Engineer: The binder covers a patch of helix, strand and loop on a bacterial polymerase nucleotidyl transferase domain-containing protein, where hydrophobic side chains lie beside acidic ones.

The target is: MDKYKIISILRDNISFIKNKYGISKIGIFGSYSKNTQTDNSDIDLIIKFEKPIGLKYFELIDFLEEKLGKNVDVITEKGLEQIRIKSVSDSIRNEITYV

The starting nanobody is: QVQLVESGGGLVQTGGSLRLSCAASGRTDGVEAIGWFRQAPGKEREFVSSINLIGGRTFYANSVKGRFTISRDNAKNTVYLQMNSLKAEDTAVYYCAASFFFSLELTNEEKYAYWGQGTQVTVSS

Backbone model:
Amino acid sequence: MDKYKIISILRDNISFIKNKYGISKIGIFGSYSKNTQTDNSDIDLIIKFEKPIGLKYFELIDFLEEKLGKNVDVITEKGLEQIRIKSVSDSIRNEITYV
Amino acid sequence: QVQLVESGGGLVQTGGSLRLSCAASGRTDGVEAIGWFRQAPGKEREFVSSINLIGGRTFYANSVKGRFTISRDNAKNTVYLQMNSLKAEDTAVYYCAASFFFSLELTNEEKYAYWGQGTQVTVSS
């Protein structure tokens, strides 16, 4: 599993995800985006939602983990804005590859 | 900023119970999970439990499952860790931490951006 395989899987499912969960954007960052991942690395995703989706967050994560075969951690663009440790937020922003 | 203050630690006998509190203040919008970690003398800090603030989904380390319960009081902006059937190996400094990540199993401390200063729990025989 590498960055390009993850992007391919997300692209194959993007219409379903956008329609069911109301997302406007999805991107990859972290070790998989930098190609520094190990077999134990979680896939880091940033997602922009059109509206809060409540409990459907858990359905979405389950779906993504099933499709990707890896644990998935999600941050929203609003969540990223709340990180006040500038080196952390800048690193994430520089690593994002949107699908 | 999110500020977290732990309380409720202390000295307790084996088999006893304690309830830890994690009071959150400041800009808590966007926080998606609260976790508890602990660090015993000479050991690395380890995950104990977490709660997702949407839906209240909980997750526990195997070593505490069935004995510890994490819960949330939204009215007081406080997360609790009820610790029952305490053992000597539960002796540690307990930390609460806040994360902006959604995950089903948010055990990696690197995903927690804000941390409390910790509260000591000592379990004696």
């Amino acid at each position: 599993m590498d960055k390009y395989k993850i992007i391919s899987i997300l692209r194959d499912n993007i219409s379903f995800i956008k329609n069911k969960y109301g997302i406007s954007k999805i991107g990859i960052f972290g070790s998989y985006s930098k190609n520094t991942q190990t077999d134990n690395s979680d896939i880091d995703l940033i997602i922009k939602f059109e509206k809060p989706i409540g409990l459907k967050y858990f359905e979405l994560i389950d779906f993504l983990e099933e499709k990707l075969g890896k644990n998935v951690d999600v941050i929203t663009e609003k969540g990223l804005e709340q990180i006040r440790i500038k080196s952390v937020s800048d690193s994430i922003r520089n690593e994002i590859t949107y699908v | 900023q999110v500020q977290l203050v732990e309380s409720g630690g202390g000295l307790v006998q084996t088999g006893g119970s304690l309830r830890l509190s994690c009071a959150a203040s400041g800009r808590t919008d966007g926080v998606e999970a609260i976790g508890w970690f602990r660090q015993a003398p000479g050991k690395e800090r380890e995950f104990v439990s977490s709660i997702n603030l949407i839906g209240g989904r909980t997750f526990y380390a195997n070593s505490v499952k069935g004995r510890f319960t994490i819960s949330r009081d939204n009215a007081k902006n406080t997360v609790y860790l009820q610790m029952n059937s305490l053992k000597a190996e539960d002796t540690a400094v307990y930390y609460c931490a806040a994360s902006f990540f959604f995950s089903l199993e948010l055990t990696n401390e690197e995903k927690y951006a804000y941390w409390g200063q910790g509260t000591q729990v000592t379990v004696s025989s």

Analyst: Every structure and outcome here is computed, not measured. Numbering is sequential along each chain, rather than following an antibody scheme. The binder's CDR3 makes most of the contacts, with help from CDR2.

Engineer: Is F101Y+E105R, in CDR3, a downgrade from the starting design?

Analyst: No, a predicted upgrade, and it becomes the reference, our best design so far. Tyr101 keeps the phenylalanine's contacts with target Phe29, Asp73 and Ile75. Glu105 had no stable partner, whereas Arg105 forms a salt bridge with target Glu65 and a hydrogen bond to Asn71. The charge reversal plausibly helps, though neither swap is tested alone.

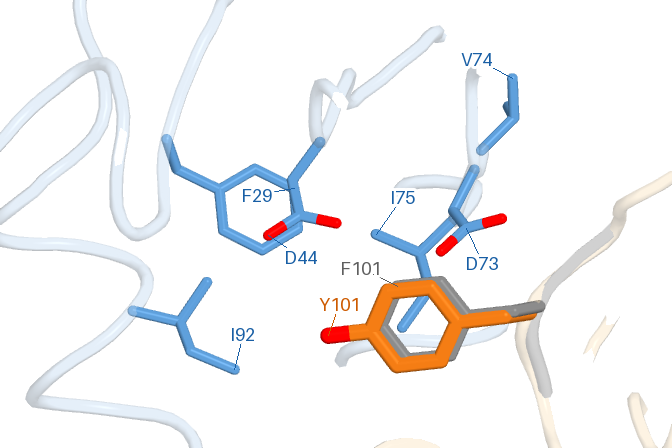
F101Y near target Phe29, Asp73 and Ile75, with the old side chain gray, the new one orange and target residues blue. The close-ups each come from a single predicted structure, whose polar contacts are dashed; the text goes by what most predictions agree on, which may be fewer bonds.

Engineer: Does binding rise after D29H, in CDR1?

Analyst: No, predicted binding stays flat. Both side chains only graze target Gln82, and Asp29 stays.

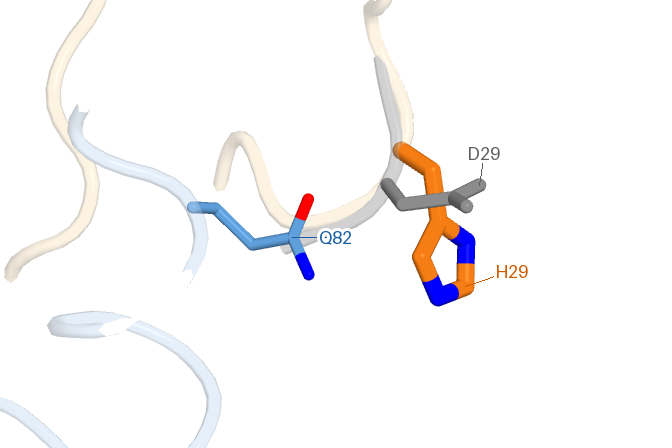
D29H beside target Gln82.

Engineer: Is L104K, in CDR3, bad news for binding?

Analyst: No, it's good news in the prediction, and joins the reference. Leucine lay against target Phe58 and Ile61. Lysine keeps Ile61 and adds salt bridges to Asp62 and Glu65. Its hydrocarbon stem and charged tip seem suited to this boundary between greasy and acidic surface.

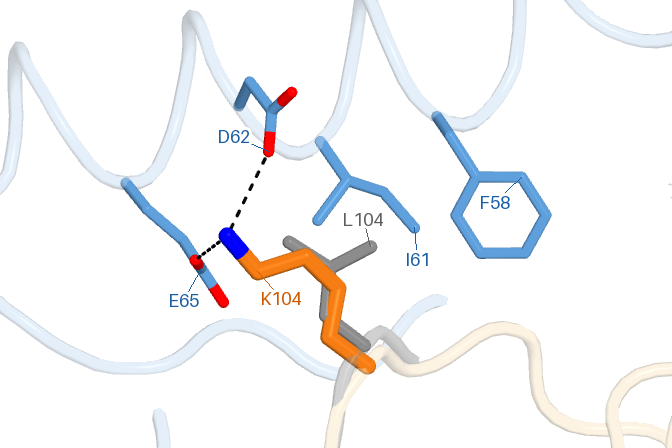
L104K among target Phe58, Ile61, Asp62 and Glu65.

Engineer: Should R57N+K111N count as a downgrade?

Analyst: Yes, a large predicted one. In CDR2, Arg57 rested on target Phe58, which the shorter asparagine hardly reaches. In CDR3, Lys111's salt bridges to target Asp44 and Asp73 give way to a hydrogen bond with Asp73. Either loss could matter.

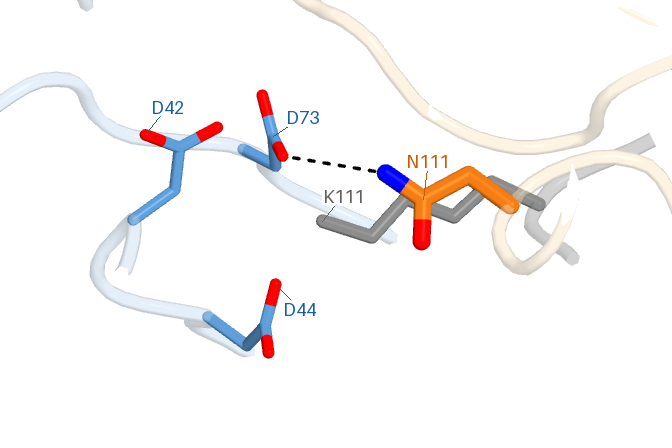
K111N near target Asp42, Asp44 and Asp73.

Engineer: Does F100L+K104L raise binding?

Analyst: No, predicted binding falls. In CDR3, Leu100 keeps the phenylalanine's contacts with target Gly79 and Gln82 and adds Ile83. Leu104 regains target Phe58 but forfeits the salt bridges to Asp62 and Glu65. Undoing that earlier gain may be explanation enough.

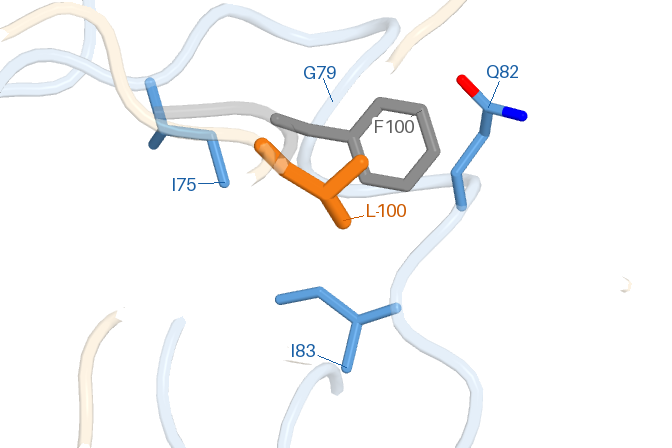
F100L near target Ile75, Gly79, Gln82 and Ile83.

Engineer: Is L106W, in CDR3, bad news?

Analyst: Yes, very bad news for predicted binding. Leucine just brushes target Asp73, and tryptophan finds no lasting partner. The contacts don't explain the drop, though the bulky ring might disturb the loop's shape.

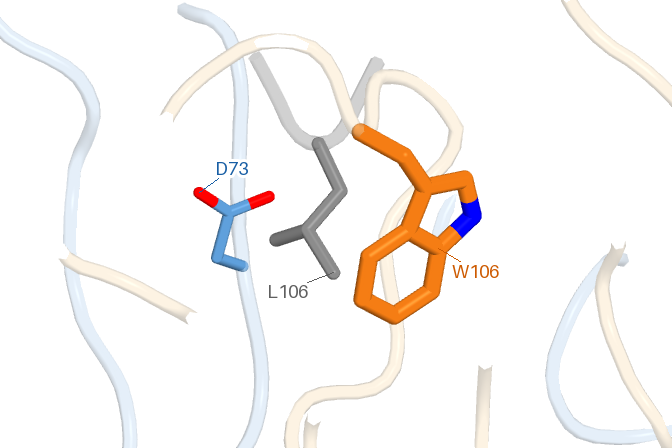
L106W near target Asp73.

Engineer: Would Y101W+F102V be a step down from the reference?

Analyst: No, essentially a lateral move in the prediction, so neither swap is kept. Trp101 retains target Phe29 and Ile75 and adds Asp44, Asp73 and Val74. Val102 keeps target Tyr57 and the backbone hydrogen bond to Val74, adding Phe58 and Ile61. Meanwhile, binder Tyr114 loses target Gln82 and Arg84, which may offset any benefit.

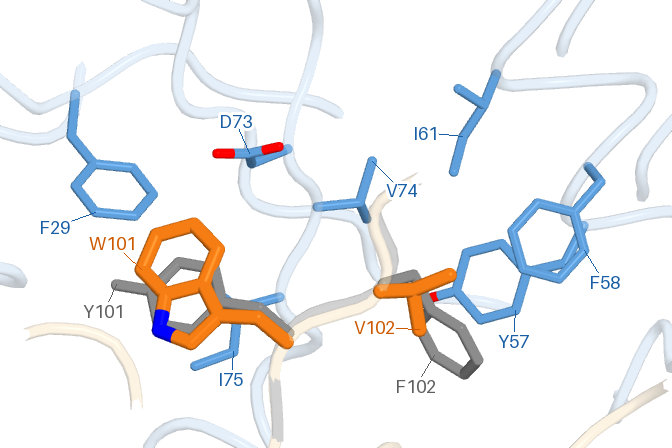
Y101W+F102V among target Phe29, Tyr57, Phe58, Ile61, Asp73, Val74 and Ile75.

Engineer: Does binding go up with I54L, in CDR2?

Analyst: No, it's predicted to stay level. Leucine touches target Gly54 and Leu55, as isoleucine does, and also reaches Tyr57. These similar hydrophobic side chains seem interchangeable here, and Ile54 remains.

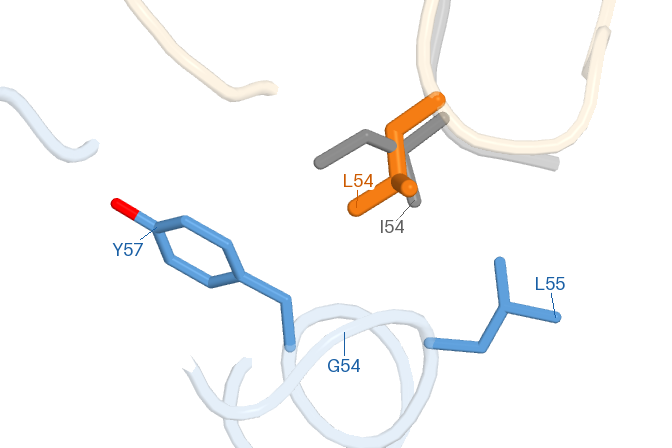
I54L beside target Gly54, Leu55 and Tyr57.

Engineer: Does S103N+K104N spell trouble?

Analyst: Yes, the predicted loss is large. Asn103 hydrogen-bonds to target Asp73 as serine did. Asn104 loses target Ile61 and trades its salt bridges with Asp62 and Glu65 for hydrogen bonds, while binder Arg105 also loses its bridge to Glu65. Weaker charge pairing is a likely cause, but Asn103 could contribute.

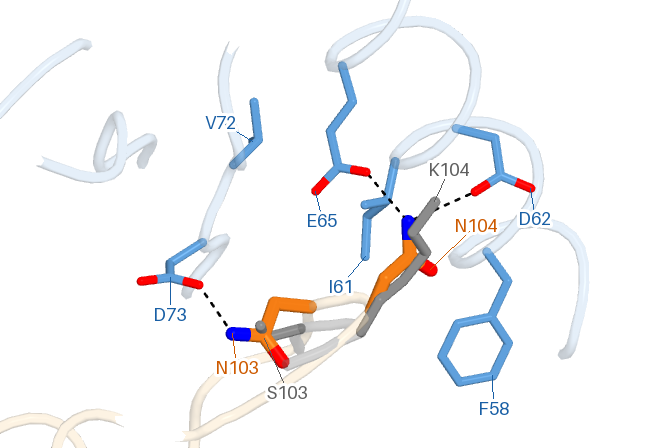
S103N+K104N near target Phe58, Ile61, Asp62, Glu65, Val72 and Asp73.

Engineer: Is R57V+F102R a downgrade?

Analyst: Yes, a steep one as modelled. Val57 still meets target Phe58, and Arg102 preserves the Tyr57 contact and the backbone bond to Val74. Binder Lys104, however, loses its bridge to target Glu65. Placing a charge against hydrophobic surface may be costly, but the swaps' effects can't be separated.

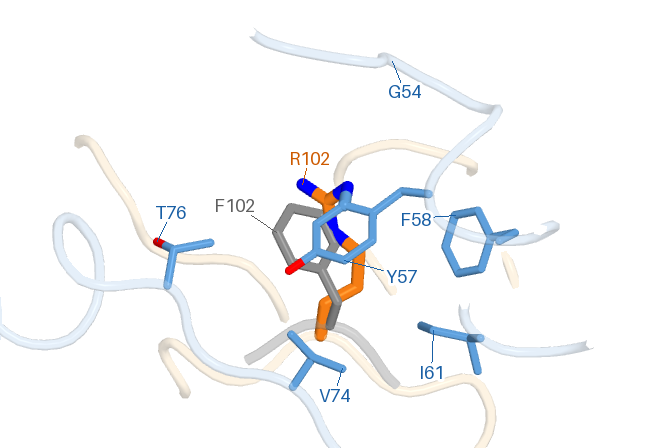
F102R among target Gly54, Tyr57, Phe58, Ile61, Val74 and Thr76.

Engineer: Does A113S, in CDR3, increase binding?

Analyst: Yes, predicted binding rises, and this design becomes the reference. Alanine only skimmed target Gln82 and Arg84, while Ser113 makes a hydrogen bond to Arg84 involving the backbone. That may secure this end of the loop, even though binder Tyr114 loses its bond to the backbone of target Gln82.

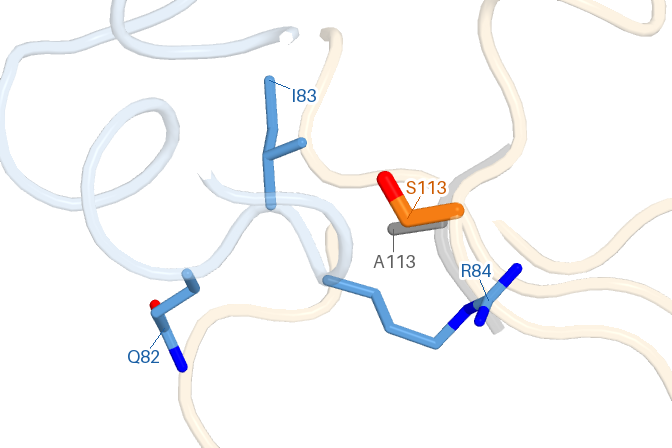
A113S beside target Gln82, Ile83 and Arg84.

Engineer: Is K111R bad news?

Analyst: Yes, predicted binding drops sharply. Arginine bridges to target Asp44 and Asp73 just as lysine does, so the contacts leave this unexplained. Perhaps its broader, flat tip fits less well than lysine's compact one.

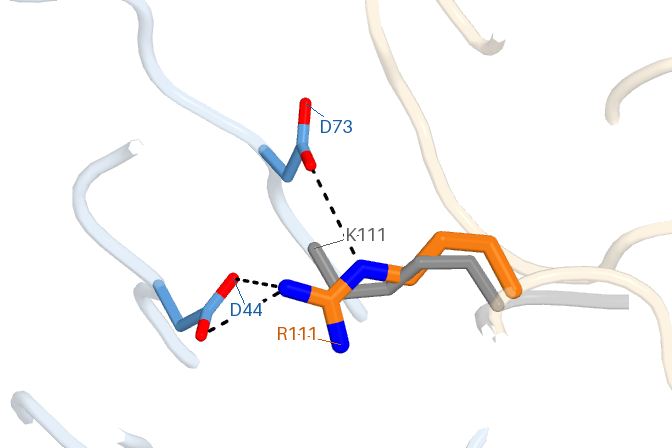
K111R with target Asp44 and Asp73.

Engineer: Does R27H+R105E rank below the reference?

Analyst: Yes, it's a predicted downgrade. Position 27, in CDR1, has only fleeting contact with target Gln82 either way. Glu105 gives up the arginine's salt bridge to target Glu65 and hydrogen bond to Asn71. That again suggests a preference for positive charge at 105, though this swap also has a companion.

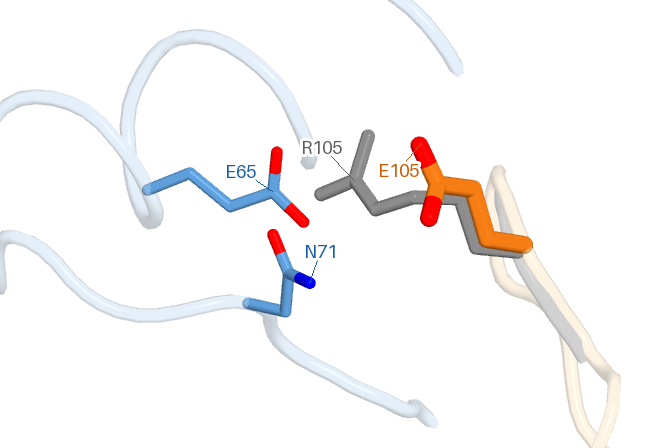
R105E near target Glu65 and Asn71.

Engineer: Does binding rise with Y114R, in CDR3?

Analyst: No, it's predicted to fall. Both side chains lie against target Arg84, and arginine adds a hydrogen bond to the Gln82 backbone. Replacing an aromatic ring with a positive charge beside Arg84 may cost more than that bond returns.

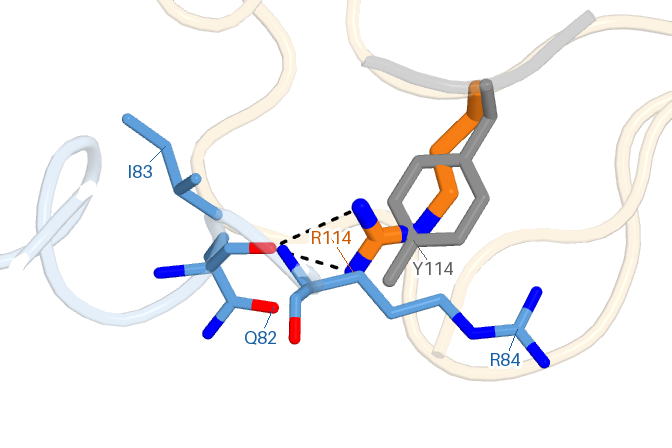
Y114R beside target Gln82, Ile83 and Arg84.

Engineer: Is G30L+K111T bad for binding?

Analyst: Yes, it's predicted to be far worse. Gly30, in CDR1, was marginally in contact with target Gln82, and Lys111 paired with Asp44 and Asp73. The variant has no reliable modelled placement, so its contacts can't be read. Losing lysine fits the other results at 111, but replacing a flexible glycine could also hurt.

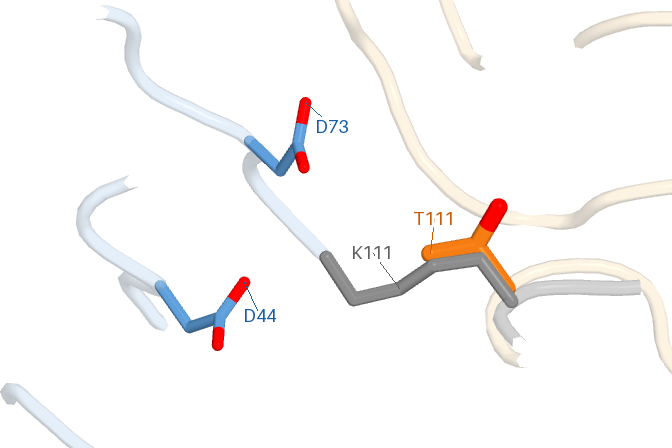
K111T near target Asp44 and Asp73.

Engineer: Is G56D, in CDR2, a downgrade?

Analyst: No, the prediction is about even, and Gly56 stays. Neither residue makes lasting contact with the target, which probably explains the indifference.

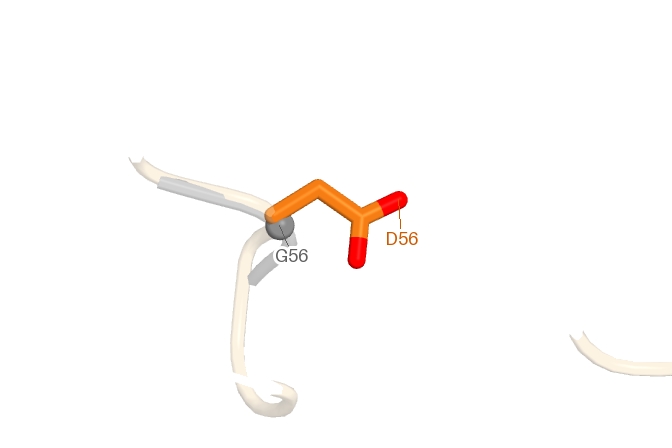
G56D, with no target residue close enough to draw.

Engineer: Which design is best overall?

Analyst: The one carrying F101Y+L104K+E105R+A113S. It has a confidently modelled interface and is predicted to bind far better than the start.

Its sequence is: QVQLVESGGGLVQTGGSLRLSCAASGRTDGVEAIGWFRQAPGKEREFVSSINLIGGRTFYANSVKGRFTISRDNAKNTVYLQMNSLKAEDTAVYYCAASFYFSKRLTNEEKYSYWGQGTQVTVSS

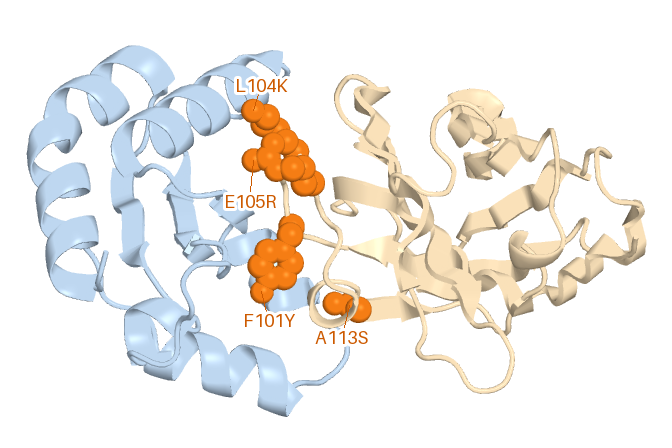
The final complex, target pale blue and binder pale orange, with side chains that differ from the start as orange spheres.

Engineer: What does this target want from a binder?

Analyst: The predictions favor a hydrophobic CDR3 stretch beside well-placed positive charges. Binder Phe100, Tyr101 and Phe102 cover target Gly79, Phe29, Ile75 and the helix bearing Tyr57, Phe58 and Ile61, with CDR2 helping at Phe58. Trp101 with Val102 is tolerated too.

For the target's acids, they favor Lys104 at Asp62 and Glu65, probably Arg105 at Glu65, and specifically Lys111 at Asp44 and Asp73, with binder Ser103 also bonding to Asp73. Beside target Arg84, they prefer a small polar serine at 113 and an aromatic tyrosine at 114.

They argue against removing those positive charges, replacing Lys111 even with arginine, or putting tryptophan at 106, arginine at 114 or possibly arginine at 102. The swaps at binder positions 29, 54 and 56 offer no predicted gain.